The target is GTP-dependent dephospho-CoA kinase from Desulfurococcales.

Target sequence: MKKTIPVLELPYYMRKTLSIPLSTLYISDKHEIKGLVVDYSVGDIVSRNMRSKYKVVDGKTKRTDIIKKPTSRKYITIVNPRGTISLNTRTLLKAYNIHGYFVKGEEDLIVIGIGCERKTRIVYGQPNIGVVVVDSNPYRMVNIIKTFKPNINVYD

Starting binder: MKKKVTEKELKEAIEYVFKKDKDPKFQKAILDNLDEDKEYDDDEGKQYESFYSGLKLFINHFDSKKQ

In silico complex, binder last:
């Protein structure tokens, strides 16, 4: 089923800036920090290895069919095209009785979407290096998304 | 705290976003997603909460004078 979805699109000139860790990078082969509990984990490996209230996974290493994941946990599918923060990512911020989110597309920029709505602790993986822990600053995150461009995308 | 989003609040948010972005394709995409976002239709109010929160992403993007 195809959808046209409103997005905020990352300008290509900002990609190098956002490839730098948003906050403190912790070196960890296992993508974990023992004893640290966070509000959001973004990424399959950190979500498996760290304790978080909400988990955001893209399913690329797993099938896009989220039904095969453990049924004891509630997951909502959200659509977030590559290089964007979509209208659909908002469900993370209003989720109730939801354990996690399965992302069709890419979850990288969702960290910014979460951080611009609330002060919260987010962890995401830095491939082959470790994890980044962000205690979000909504004002900083809003300033980042002001550089984005409103657009529409077709996805799925 | 579970916030209830009223129809009035949703309408005001849509109007604000449409004032900031006049592109008819973008506006149509917003309205199309309001009609299609029924997967959480266990309560009429929950559709409003989900969509309203999505609009806040754009409101935050556009809002240069929010204090």
């Amino acid at each position: 089923m195809k959808k046209t979805i409103p997005v905020l699109e990352l300008p290509y000139y900002m990609r190098k800036t956002l490839s730098i860790p948003l906050s403190t990078l912790y070196i960890s082969d296992k993508h974990e920090i023992k004893g640290l509990v966070v509000d959001y984990s973004v990424g399959d490996i950190v979500s498996r290895n760290m304790r978080s209230k909400y988990k955001v996974v893209d399913g690329k290493t797993k099938r896009t069919d989220i039904i095969k994941k453990p049924t004891s946990r509630k997951y909502i599918t959200i659509v977030n095209p590559r290089g964007t923060i979509s209208l659909n990512t908002r469900t993370l911020l209003k989720a109730y009785n939801i354990h996690g989110y399965f992302v069709k597309g890419e979850e990288d920029l969702i960290v910014i979407g979460i951080g611009c709505e609330r002060k919260t602790r987010i962890v995401y993986g830095q491939p082959n290096i470790g994890v980044v822990v962000v205690d979000s600053n909504p004002y900083r995150m809003v300033n980042i998304i002001k550089t984005f461009k409103p657009n529409i995308n077709v996805y799925d | 705290m579970k916030k209830k989003v009223t129809e009035k609040e949703l309408k005001e948010a849509i109007e604000y976003v449409f004032k900031k972005d006049k592109d008819p394709k973008f506006q149509k995409a917003i309205l199309d997603n309001l009609d299609e976002d029924k997967e959480y239709d266990d309560d009429e109010g929950k559709q409003y909460e989900s969509f309203y929160s999505g609009l806040k992403l754009f409101i935050n993007h556009f809002d240069s004078k929010k204090q």

All structures and binding effects here are computed, and none is measured.

The A29R/Y40L variant is predicted to lose much of its affinity for the target. In the starting binder, A29 in helix 2 rests on target P6, while loop residue Y40 only grazes target T77. The variant has no reliable modelled pose. Arginine may be too bulky beside the proline, but the two mutations cannot be judged separately.

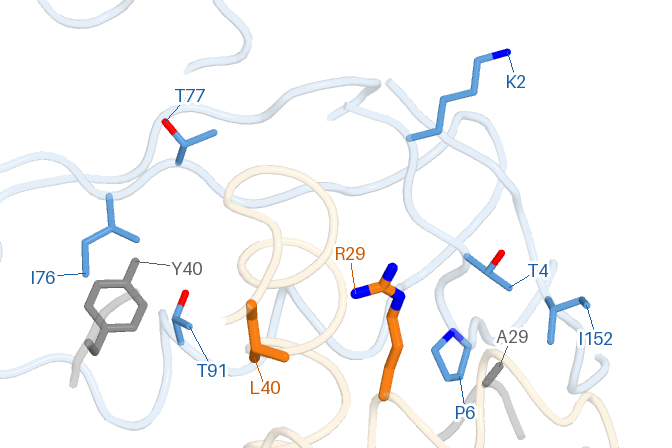
A29R/Y40L overlaid on the earlier pose near target P6 and T77, with old side chains gray, new ones orange and target residues blue. Throughout, dashed lines are the polar contacts of just the one model drawn; the text counts only contacts that most of the models share.

If the binder undergoes L55T, its complex is expected to form far less readily. L55, in helix 3, hardly reaches target L87, so its contacts do not explain why the variant finds no convincing pose. Perhaps leucine supports the binder's own fold, which the polar, β-branched threonine would do poorly.

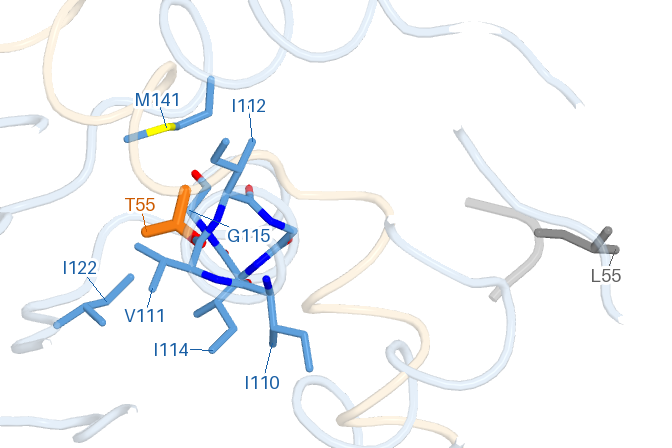
L55T overlaid on the earlier pose, with target I110 to G115, I122 and M141.

For F26N, the predicted verdict is a severely impaired binder. F26 in helix 2 lies against target P6 and I152, and with asparagine there the placement becomes uncertain. A small amide probably cannot cover these nonpolar side chains as an aromatic ring does.

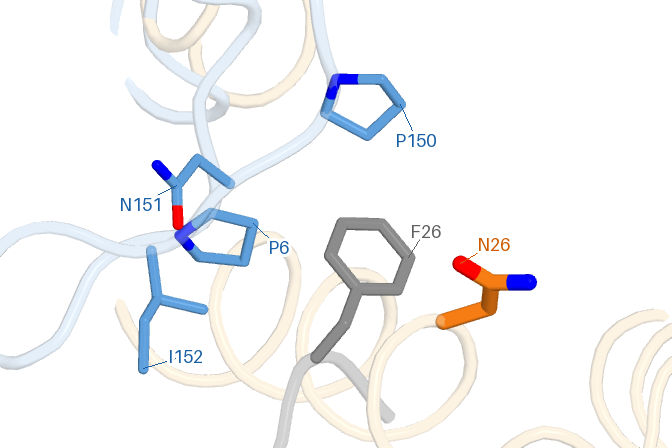
F26N overlaid on the earlier pose beside target P6, P150 and I152.

The E36Y variant is predicted to gain affinity. The binder's loop glutamate brushes target K3, and the tyrosine brushes both K3 and Y155. Such faint contacts do not account for the gain. This becomes the best design so far.

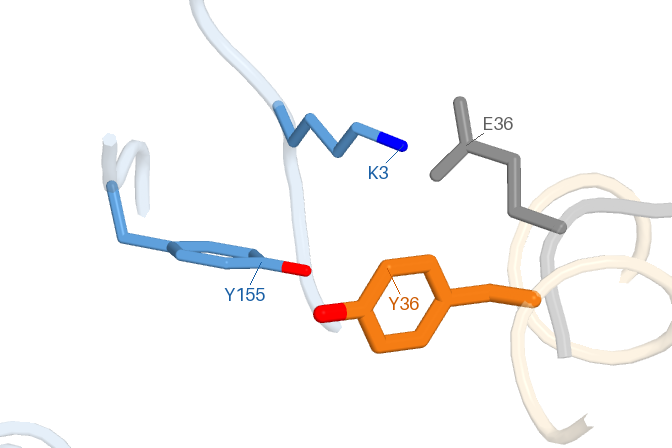
E36Y with target K3 and Y155.

With D21A/D37N/K56F/H61K, the complex is expected to form much less readily. Binder D21 and K56 make only marginal contacts, but D37 has a salt bridge to target R90. H61, in helix 3, fits against target L8, K146 and P150 and hydrogen-bonds to the backbone of I145. The variant has no dependable pose. Putting a positive lysine beside target K146 is a plausible cause, though any of the four mutations could contribute.

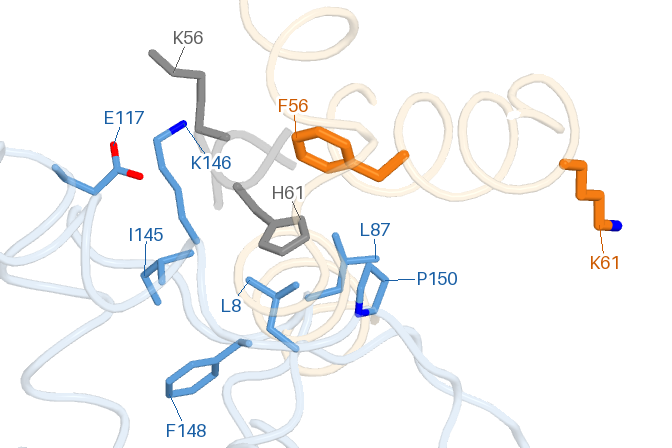
H61K and K56F overlaid on the earlier pose near target L8, E117, K146 and P150.

The prediction for S50A/N60D is an improved binder. In helix 3, S50 leans on target R90, whereas A50 leans on T91. D60 keeps the asparagine's contact with target V142 and its backbone hydrogen bond to K146, and binder K25 now reaches target I152. Alanine favors a helix, and aspartate may suit the nearby lysine's charge, but neither is tested alone. Both are carried forward.

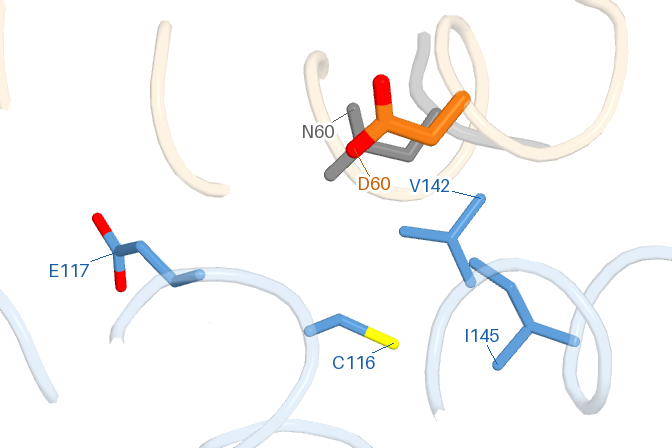
N60D with target C116, E117, V142 and I145.

The A50S/G54A candidate is predicted to lose affinity. The restored serine only skims target T91 and L92. Binder G54 lies close to target L87, R90 and T91, and its new methyl group presses on L87, while binder L57 loses target R90. The methyl may hold helix 3 away from the surface, or the loss of A50 may be responsible.

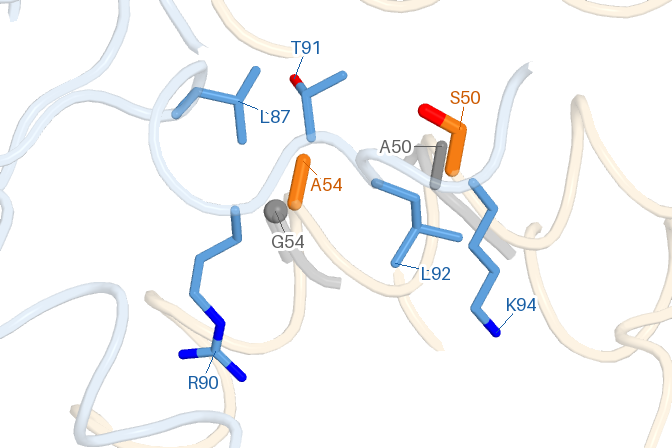
G54A and A50S facing target L87, R90 and T91.

If the binder takes on A29S/D37P/D41F/K65L, the complex is expected to form more readily. S29 stays on target P6 and adds a hydrogen bond to T4. In the loop, D37 has no steady partner by now, and P37 just touches target T91. F41 gives up the aspartate's hydrogen bond to the backbone of target Y96 but lies against K94 and A95. L65 rests on target K146, replacing a backbone hydrogen bond. Nonpolar groups can pack along a lysine's hydrocarbon stem, which may help in both places. The credit is shared, and all four mutations enter the best design so far.

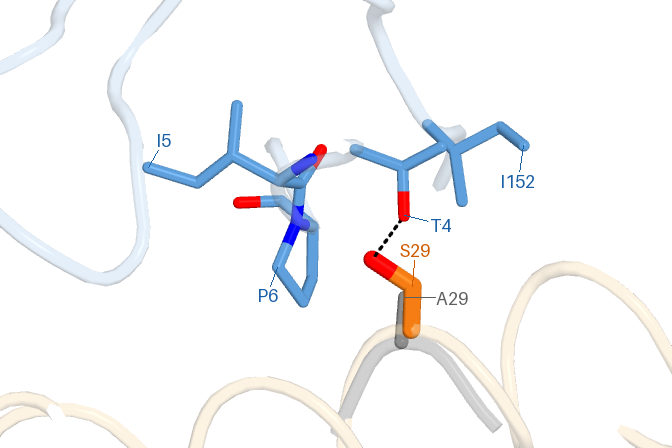
A29S with target T4, I5, P6 and I152.

For F58Q, the computed verdict is a greatly impaired binder. F58 extends from helix 3 onto target P6, V7, L8 and L87, a hydrophobic patch where a strand meets a helix. The variant cannot be placed reliably, probably because glutamine brings a polar amide to a surface better covered by a ring.

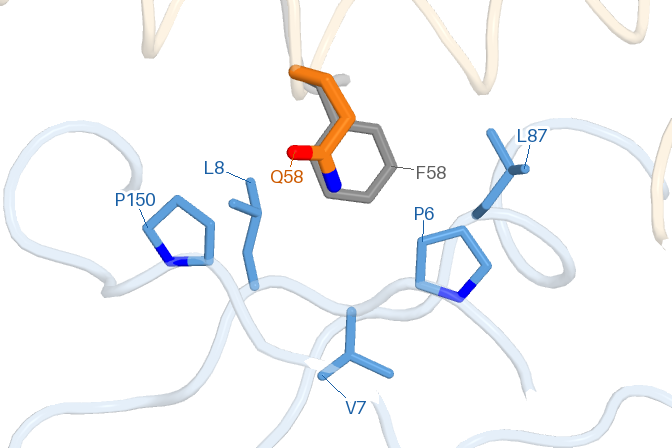
F58Q beside target P6, V7, L8 and L87.

The L57M variant is predicted to keep about the same affinity. Methionine meets target L8, I85 and R90 just as leucine does, although binder S53 loses a hydrogen bond to the R90 backbone. The site seems to accept either medium-sized hydrophobic side chain. L57 stays.

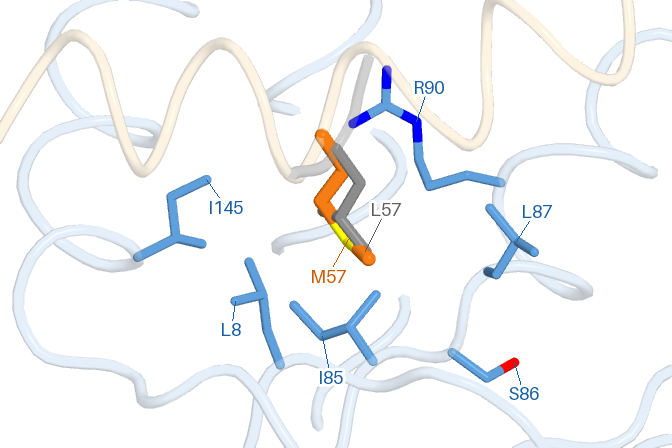
L57M among target L8, I85 and R90.

With S29L, the complex is expected to form far less readily. Leucine touches more of the target, namely T4, I5, P6 and I152, but cannot make the serine's hydrogen bond to T4. Binder N33 and Y40 lose hydrogen bonds to the target backbone, and binder E49 loses its salt bridge to target K94. Since alanine also fits at this position, the likely problem is bulk that disturbs the neighbors. More contacts at one residue need not make a better interface.

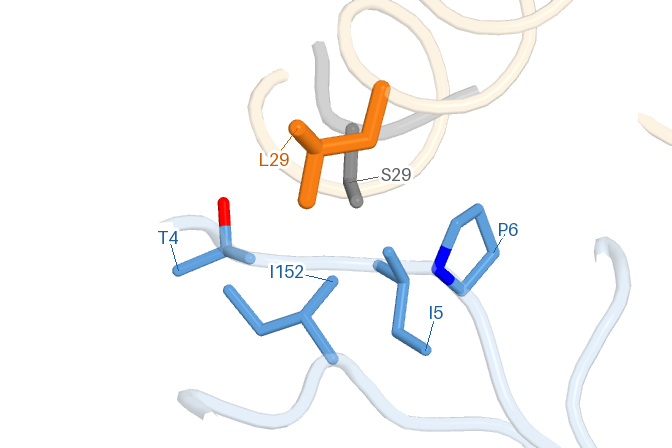
S29L against target T4, I5, P6 and I152.

The F41L/E49D/L55Y/Q67V candidate is predicted to be a much poorer binder, and no trustworthy pose emerges. It removes the ring that lies on target K94 and A95 and shortens the acid that pairs with K94. Binder L55 and Q67 have little contact to lose. This is a second setback involving L55, but the blame cannot be assigned to one mutation.

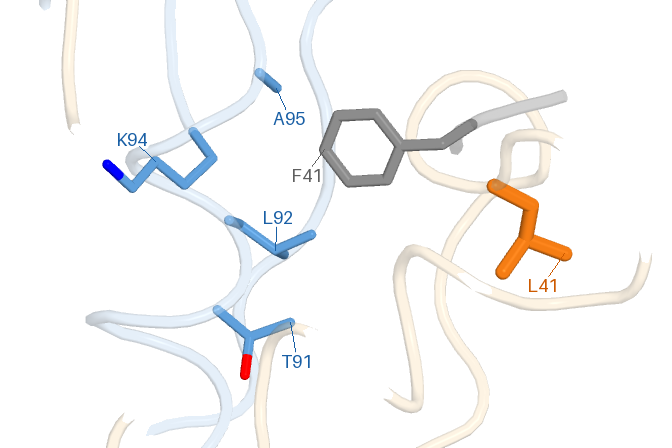
F41L overlaid on the earlier pose near target T91, L92, K94 and A95.

The D42K variant is predicted to gain affinity. The binder's loop aspartate has no lasting contact, while the longer lysine reaches target Y96, whose aromatic ring can suit both a hydrocarbon chain and a positive charge. The surroundings adjust too. Binder I30 gains target L87, and binder N33 gains target P6 and a hydrogen bond to N88. Among the losses are the salt bridge from binder E49 and the hydrogen bond from binder Y40 to target T77. K42 is carried forward.

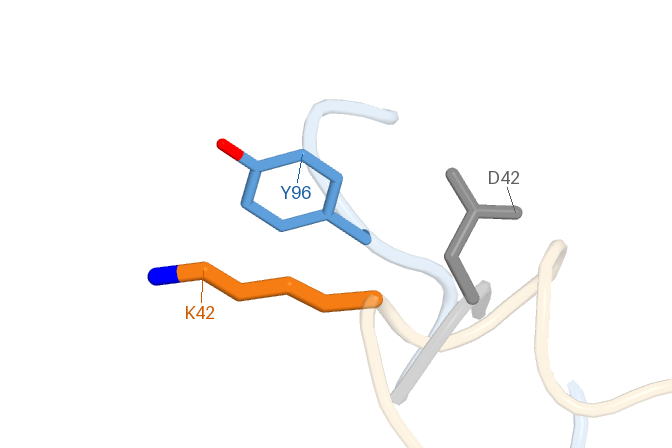
D42K beside target Y96, with the old binder overlaid on the new pose.

If the binder undergoes Y40M, the complex is expected to form less readily. Y40 now lies on target I76 and L92 and shares a backbone-to-backbone hydrogen bond with Y96. Methionine keeps the packing but loses that bond, and binder I30 and N33 give up some recent contacts. Since the bond uses no side-chain atoms, the ring presumably helps by positioning the loop.

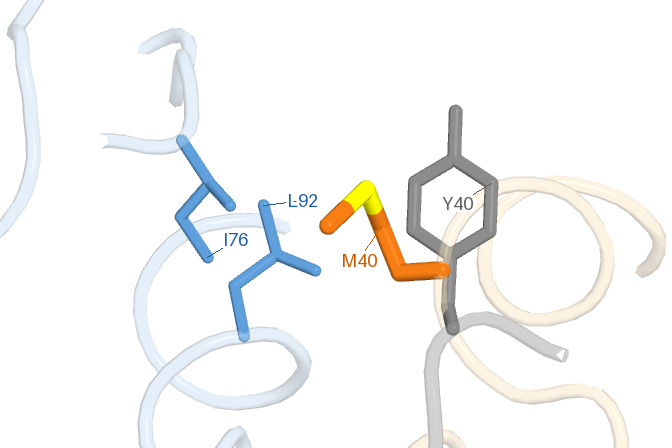
Y40M with target I76 and L92.

For Y40K, the predicted verdict is a heavily impaired binder. Lysine leaves target I76, L92 and Y96 and merely brushes N151 as the whole binder shifts. Binder F26, I30 and N33 also lose contacts. A charged group appears to suit this nonpolar site even less than methionine does.

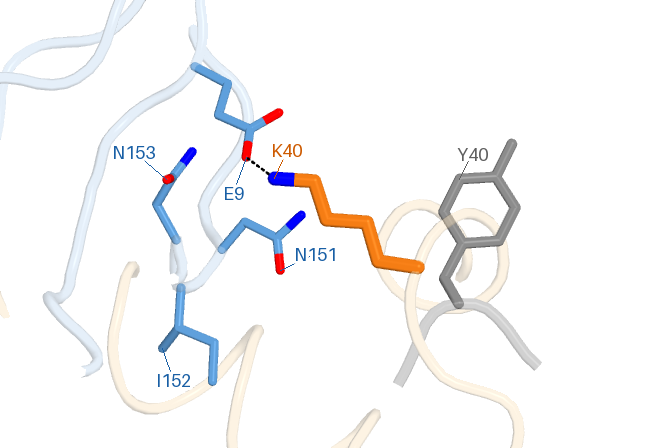
Y40K near target N151 and I152, with the old binder overlaid on the new pose.

The D35E/S53Q/F58K/S64E variant is predicted to lose a great deal of affinity, and its pose is unresolved. Binder D35 has no steady contact, S64 rests on target K146, and S53 sits against target K94 with hydrogen bonds to R90 and E117. F58K puts a charge on the hydrophobic patch around target L8. Given the result for F58Q, that could be enough, though it is not isolated here.

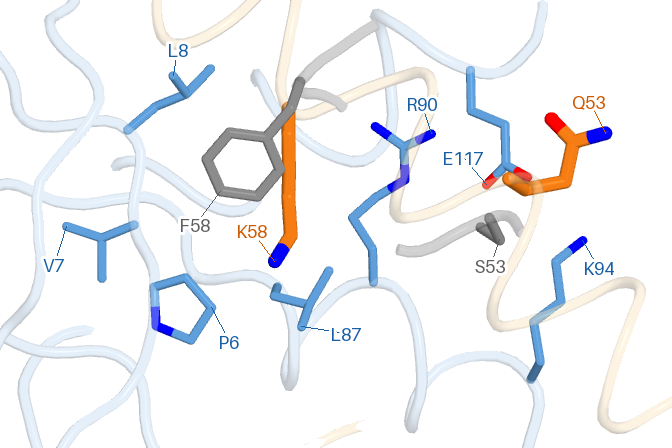
F58K and S53Q overlaid on the earlier pose near target P6, L8, K94 and E117.

With I30V/Y36F/F58M/D60F, the complex is expected to form much less readily. Binder V30 and M58 both lose target L87. F36 packs on target N88, T91 and L92 but lacks the hydroxyl for the hydrogen bond that Y36 now makes to N88, and binder Y40 loses its bond to target Y96. F60 adds target C116 to its contact with V142, evidently without making up the difference. Uncovering L87 may matter, but the four effects are entangled.

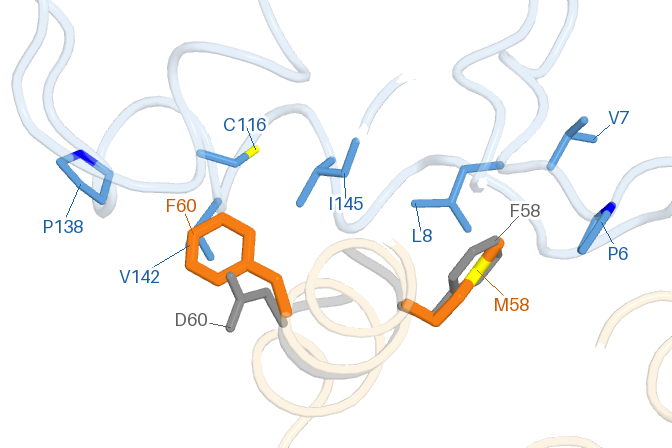
F58M and D60F with target P6, V7, L8, C116 and V142.

The best design overall is the D42K candidate, which carries A29S/E36Y/D37P/D41F/D42K/S50A/N60D/K65L. It has a confidently modelled interface and is predicted to bind far better than the starting binder.

Final binder: MKKKVTEKELKEAIEYVFKKDKDPKFQKSILDNLDYPKEYFKDEGKQYEAFYSGLKLFIDHFDSLKQ

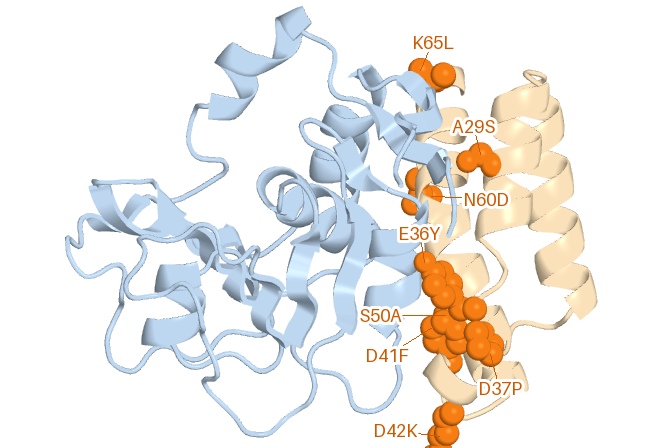
The final complex, with the target pale blue, the binder pale orange and the side chains that differ from the start as orange spheres.

The predictions favor a hydrophobic center over target P6, L8, L87 and I152. In the binder, that means aromatic rings at 26 and 58, supported by I30 and by leucine or methionine at 57. Beside target T4 and P6, binder position 29 does best with a small residue such as serine. H61 and G54 are prudent to keep, though each is changed only alongside other mutations.

The binder's loop supplies a second contact area. There the predictions favor Y36 at target N88, Y40 on target I76 and L92, and K42 against target Y96. F41, along target K94 and A95, has support only as part of a group. They disfavor polar replacements for F26 or F58, bulk at 29, and methionine or especially lysine at 40. They also favor leaving L55 in place, even though it scarcely touches the target.